# Swapping nanobody side chains against exodeoxyribonuclease 7 small subunit

The target was exodeoxyribonuclease 7 small subunit from Betaproteobacteria: MAKPGSETTFERALAELEKLVAQMEGGKLSLEQALEAHKRGLELARFCQERLDAAQRQVKVLEGEVLKKLALEPEPGDGA

The starting nanobody, numbered sequentially, was: EVQLVESGGGLVQAGGSLRLSCVASGITLKNDSLAWYRQPPGNERDWVATIIYRVKFYADSVKGRFTVSRDNAKNTLYLQMNSLEPEDTATYYCWDSQNQIWGQGTLVTVSS

Co-folded model of the target and the binder:
């Protein structure tokens, strides 16, 4: 996973989002509470999505570095 | 100007299906928290379904029967309602969390 602090923050955000979803699905929130839950849920979902996108970009960067190293490696019969 | 317009309501028999649409203008629905609410006659407005990014979730009373979806190209939110029951009779509203606005509503009447 990510570094300890980063992982903890992402896991807390996901847990809070799951709790908000459960509260909404339970049908016990007042209208005002449900609308506030939507706003908070959007904030949490954006945070989680940004962390996932950042991680995906890191994977693509690492893949690119590997491909550059493979392209620079001598092939059999090439540079002998 | 930000505006939401619902359509697709009407009279339908129990067990039937209906699809509601909510067309947005002045905003992009992508990456937003969008929801359907309903107000039964003489009652408070209740939450029905929400879509946030790719996550969809539903009130227990409609789970398995209703499906929320979004068409980003048409900037439209949908609610597919199947196996309708008389208790589903209500005015249905779409809600945009980011701008905190409601549509004008579309009436769904389910007869027994």
């Amino acid at each position: 996973m990510a570094k300890p602090g980063s992982e903890t923050t992402f896991e807390r955000a996901l847990a809070e989002l799951e709790k908000l979803v459960a509260q909404m699905e339970g049908g016990k929130l007042s209208l005002e509470q449900a609308l506030e839950a939507h706003k908070r849920g959007l904030e949490l979902a954006r945070f989680c999505q940004e962390r996932l996108d950042a991680a995906q970009r890191q994977v693509k960067v690492l893949e690119g570095e590997v491909l550059k190293k493979l392209a620079l490696e001598p092939e059999p019969g090439d540079g002998a | 100007e930000v505006q939401l317009v619902e359509s697709g309501g009407g009279l339908v028999q129990a067990g039937g299906s209906l699809r509601l649409s909510c067309v947005a203008s002045g905003i992009t629905l992508k990456n937003d928290s969008l929801a359907w609410y309903r107000q039964p006659p003489g009652n408070e407005r209740d939450w029905v379904a929400t879509i946030i990014y790719r996550v969809k979730f539903y009130a227990d009373s409609v789970k398995g029967r209703f499906t929320v979806s979004r068409d980003n190209a048409k900037n439209t939110l949908y609610l597919q309602m199947n196996s309708l029951e008389p208790e589903d009779t209500a005015t249905y509203y779409c809600w945009d969390s980011q701008n905190q606005i409601w549509g004008q509503g579309t009436l769904v009447t389910v007869s027994s």

All structures and outcomes here were computed predictions, and none was checked by experiment.

## CDR2 and its neighbors along the target's H38–Q49 stretch

Step 1 was T50K in CDR2, and its predicted outcome was a loss of binding. The binder's T50 had rested against target H38 and hydrogen-bonded to it, whereas the lysine variant could not be placed reliably. A long, charged side chain probably did not fit there.

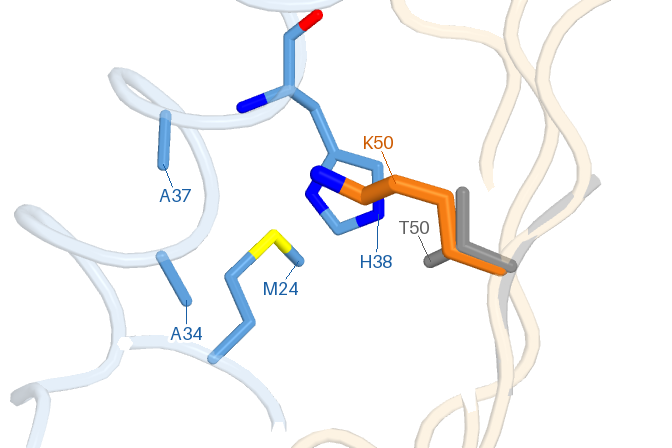
T50K laid onto the earlier pose, with the old side chain gray, the new one orange and target M24, A34, A37 and H38 blue. Here and below, any dashes link polar atoms that lie close in one sampled model; some don't hold up in repeat predictions, and the text doesn't count them.

Step 2 paired I52V with S97P in CDR3, and scoring placed it level with the parent sequence. Both new residues touched target L42, but position 97 gave up its contact with target H38 and its hydrogen bond to the K39 backbone. These changes may have canceled out, and neither swap was kept.

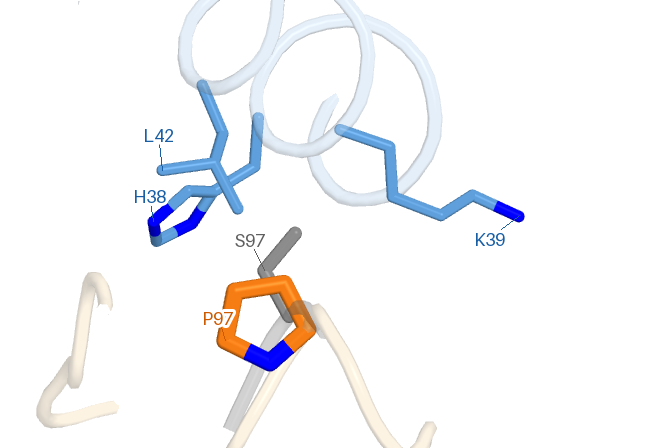
S97P beside target H38, K39 and L42.

Step 3 combined T50N and Y58D, which decreased binding according to the structural model. No dependable pose emerged. Asparagine may have disturbed the hydrogen bond to target H38, or aspartate may have repelled target E25, which the tyrosine had only grazed.

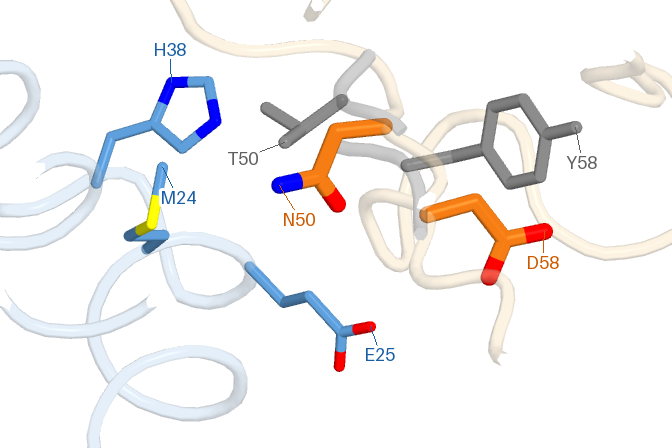
T50N and Y58D with target M24, E25 and H38.

Step 4 made A35S, T50N, Y53L and Q98S, and the result was a predicted loss of binding. The original residues had met target H38, A45, R46 and Q49, while the variant's placement was uncertain. T50N recurred as a suspect, though it was never tested alone.

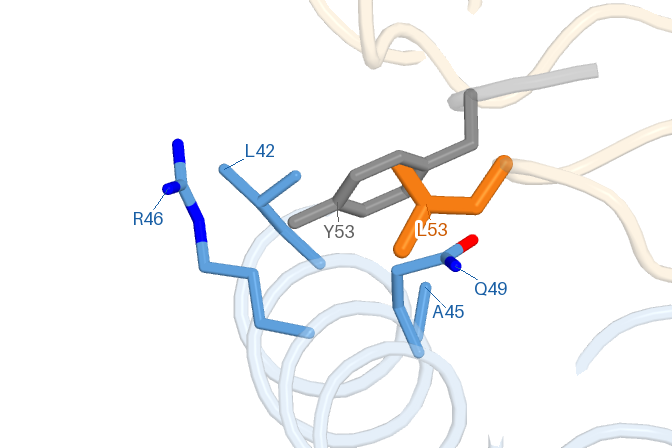
Y53L near target L42, A45, R46 and Q49.

Step 5, I52L with K56T, scored above the parent sequence. Isoleucine had only brushed target G41, L42 and A45, but leucine settled against the latter two. Position 56 made no lasting contact either way, so leucine's different branching was the likelier, though unproven, cause. Both swaps were carried forward.

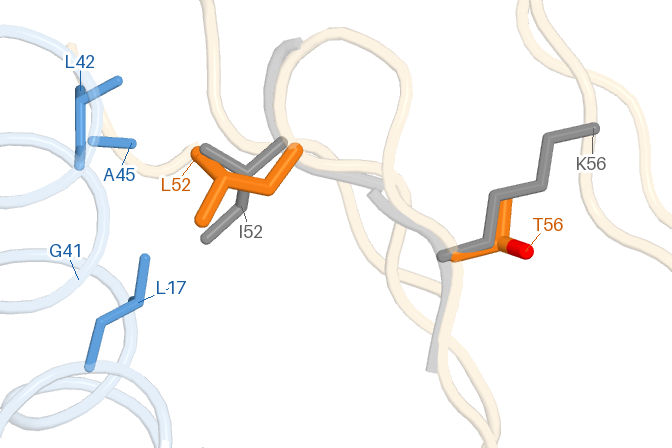
I52L and K56T with target L17, G41, L42 and A45.

Step 6 brought D32P, T50S, Y53I and V55I, which increased binding in the model. The binder's I55 gained a hydrophobic contact with target L17, and S50 preserved the hydrogen bond to target H38. I53 held target A45 and Q49 but left R46, while P32 in CDR1 had no steady contact. The added nonpolar packing plausibly helped, but no swap could be credited individually. All four were kept.

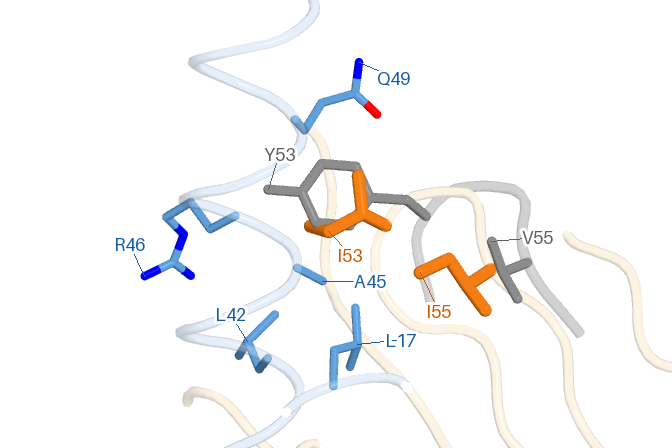
Y53I and V55I with target L17, L42, A45, R46 and Q49.

## CDR3 and its neighbors around target L35 and H38

Step 7 was W95Y in CDR3, and its outcome was a predicted gain in binding. Both rings lay against target L35, so the contacts did not explain the difference. Y95 joined the parent sequence.

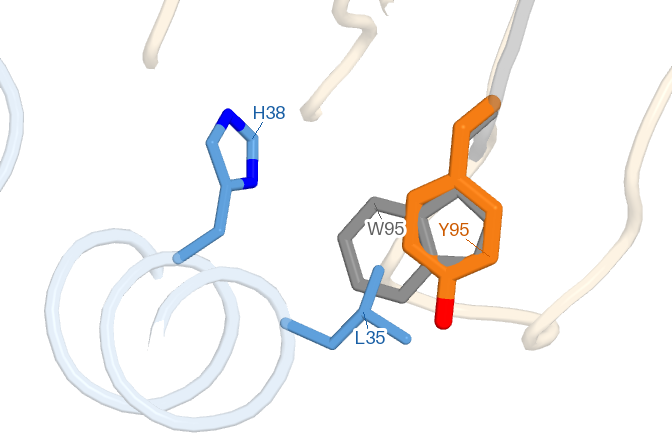
W95Y beside target L35 and H38.

Step 8 introduced A35M, Y95F, S97A and Q100R, and scoring put it far below the parent sequence. Alanine at 97 could not keep serine's hydrogen bond to target H38. The binder's M35 reached target L35, while framework Y37 and R45 lost target L35 and L31 respectively, suggesting crowding. F95 retained the ring contact, and a new salt bridge from R100 to target E32 did not rescue the set.

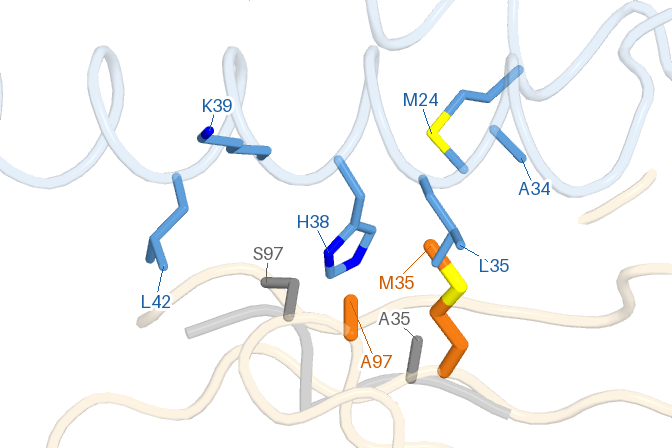
A35M and S97A with target M24, A34, L35, H38, K39 and L42.

Step 9 tried L34H, S97Q, Q98F and Q100D, which sharply decreased binding according to the model. The binder's S97 and Q98 had hydrogen-bonded to target H38 and R46 respectively. Larger replacements may have disrupted both links, but there was no trustworthy pose to confirm it.

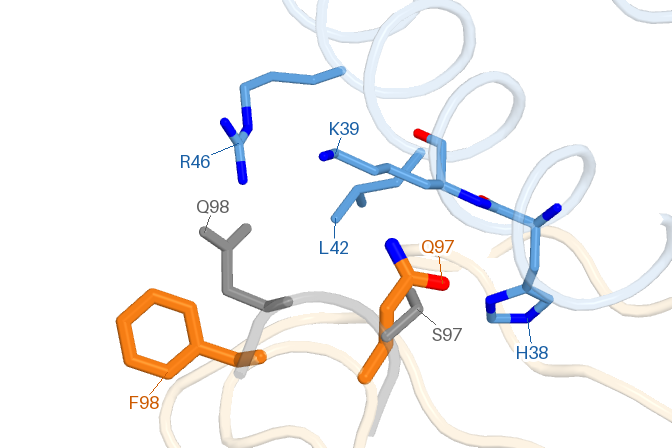
S97Q and Q98F near target H38, K39, L42 and R46.

Step 10 combined L34V, A35R, S50R and Y95L, and the outcome was a large predicted loss of binding. The pose shifted, with both arginines forming salt bridges to target E25 where their small predecessors had touched H38. The binder's L95 lost target L35, and Y37 lost target L31 and L35. The new charge pairs apparently could not repay the lost hydrophobic packing.

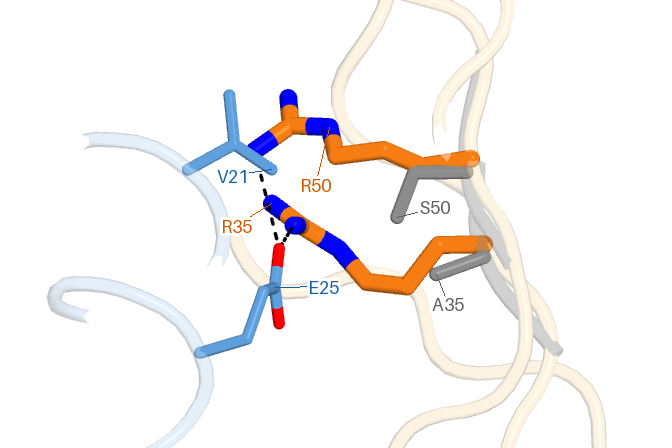
S50R and A35R with target V21 and E25, the old binder laid onto the new pose.

Step 11, R54M with S97V, scored above the parent sequence. Valine gave up serine's hydrogen bond but leaned on both H38 and L42 of the target, while framework Y37 and W47 picked up hydrogen bonds to H38. Binder residues 35, 50 and 52 lost their packing against that histidine. M54 stayed peripheral, making valine the likelier contributor, though it was not isolated. Both swaps were carried forward.

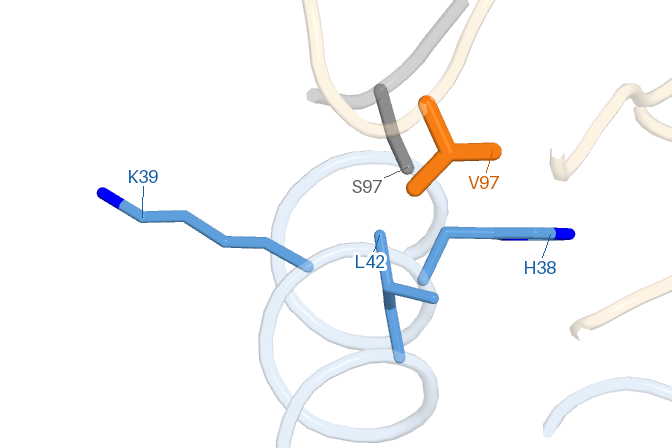
S97V beside target H38, K39 and L42.

## The edge near target Q49

Step 12 was M54Q, which left modelled binding essentially unaffected. Methionine had skimmed target A45, C48 and Q49, and glutamine skimmed only Q49. Such glancing contacts probably counted for little. M54 stayed.

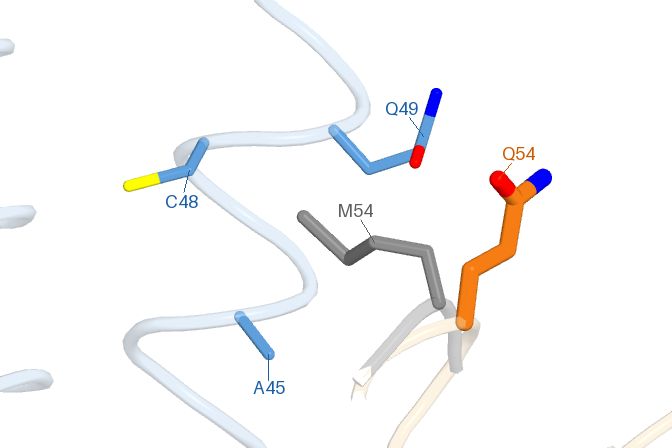
M54Q near target A45, C48 and Q49.

Step 13 paired I53V with Y95W, and the outcome was no real change in predicted binding. Valine kept target A45, R46 and Q49 but lost L42. Tryptophan added target H38 to its L35 contact, while framework W102 lost target L31. Tyrosine's earlier advantage did not show in this combination, and the parent sequence was retained.

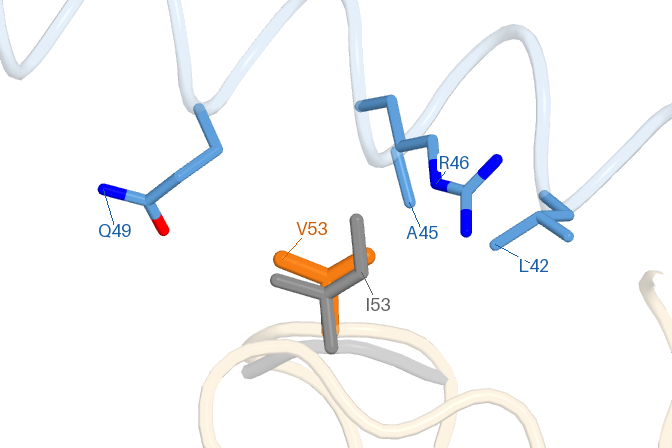
I53V with target L42, A45, R46 and Q49.

## Across the face, from target E25 to R46

Step 14 made F57L and Y58R, and scoring placed it level with the parent sequence. Leucine still covered target V21 and M24 but lost E25, to which the binder's R58 made a backbone hydrogen bond. That looked like an even trade, and neither swap was adopted.

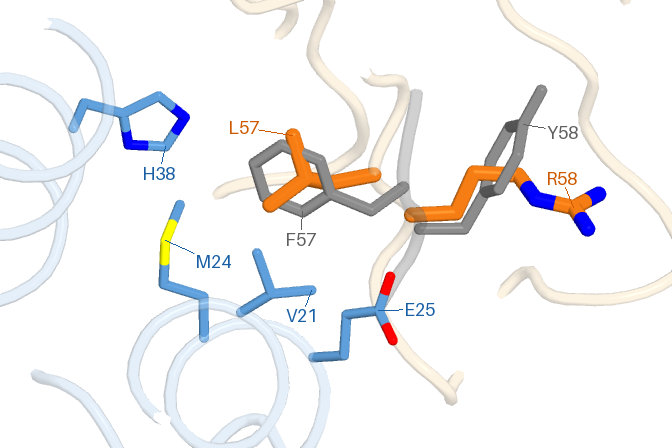
F57L and Y58R with target V21, M24, E25 and H38.

Step 15 combined S50G and F57L, which greatly decreased binding according to the model. The variant had no convincing placement. Since F57L had been tolerated alongside Y58R, suspicion fell on glycine, which removed the hydroxyl bonded to target H38 and may have loosened the backbone.

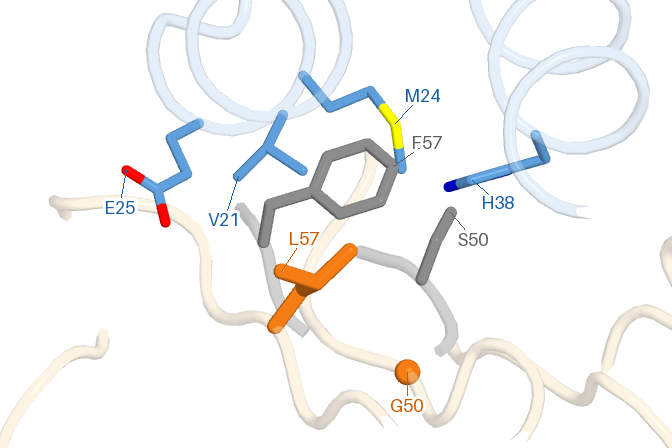
F57L and S50G with target V21, M24, E25 and H38.

Step 16 was S50K with V97G, and the result was a large predicted loss of binding. Again the complex could not be modelled confidently. Lysine at 50 had already hurt on its own, and glycine probably compounded that by removing the side chain covering target H38 and L42.

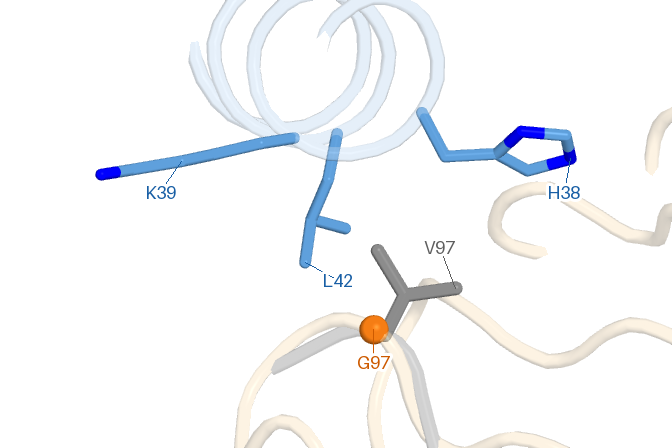
V97G laid onto the earlier pose, beside target H38, K39 and L42.

Step 17 introduced I53E, M54R, Y95W and Q98D, and it scored below the parent sequence. Both new acids formed salt bridges to target R46, but position 53 lost target L42 and Q49. R54 remained marginal, and W95 touched target L35 and H38. Stripping water from the carboxylates may have cost more than the bridges returned.

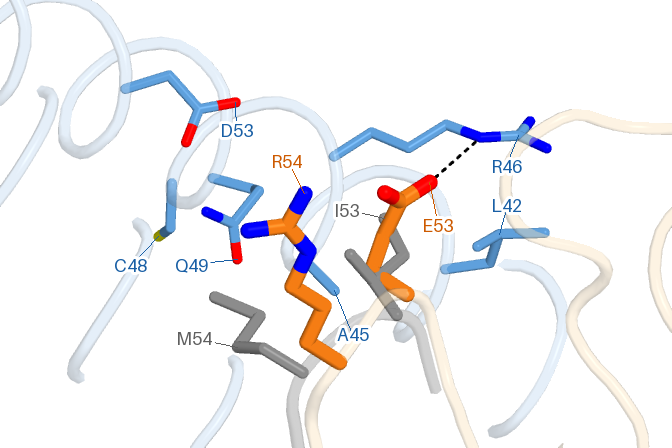
I53E and M54R near target L42, A45, R46, C48, Q49 and D53.

Step 18 made S50T, L52I, Y95W and V97S, which sharply decreased binding in the model. The replaced residues had contacted target L35, H38, G41 and L42, and the variant gave no reliable pose to explain the drop. Every swap restored a starting residue, suggesting that their fit depended on the surrounding sequence.

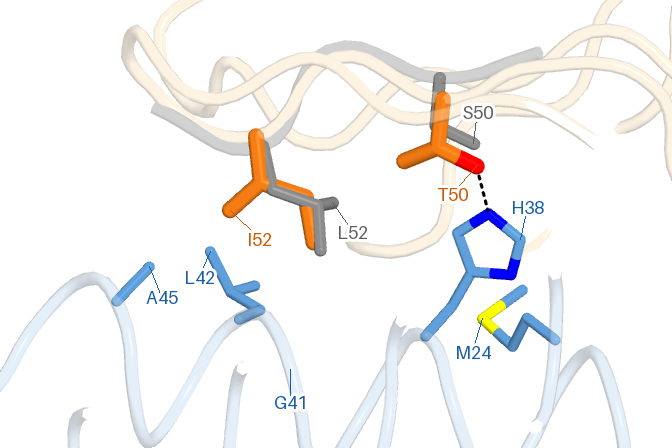
L52I and S50T with target M24, H38, G41, L42 and A45.

## The whole interface

The best design came from step 11 and ranked far above the start, with a confidently predicted interface. It carried D32P, T50S, I52L, Y53I, R54M, V55I, K56T, W95Y and S97V.

Its sequence was: EVQLVESGGGLVQAGGSLRLSCVASGITLKNPSLAWYRQPPGNERDWVASILIMITFYADSVKGRFTVSRDNAKNTLYLQMNSLEPEDTATYYCYDVQNQIWGQGTLVTVSS

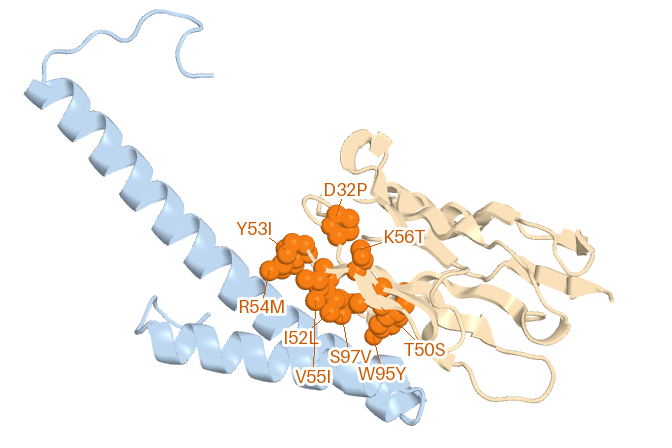
The final complex, with the target pale blue, the binder pale orange and side chains differing from the start as orange spheres.

The predictions favored hydrogen bonds to target H38 surrounded by nonpolar packing. On the binder, that meant a small hydroxyl side chain at 50, supported by framework Y37 and W47, and a compact residue such as valine at 97. Aliphatic L52, I53 and I55 suited the target's G41–Q49 stretch and L17, although each arrived with other swaps. Position 95 favored an aromatic ring against target L35, with tyrosine ahead of tryptophan in the only isolated comparison.

Unchanged binder residues carried much of the rest. Y37, R45 and W102 covered the target's L31/L35 patch, while W47 and a hydrophobic residue at 57 covered the area around target M24. D60 and K63 engaged target E25, and Q98 hydrogen-bonded to target R46. Position 54 appeared tolerant.

The predictions argued most directly against lysine at binder position 50. Sets containing arginine, asparagine or glycine there also fared poorly, as did those with bulk at 35 or with glycine, alanine or glutamine at 97. New salt bridges did not pay off when they came at the expense of existing packing.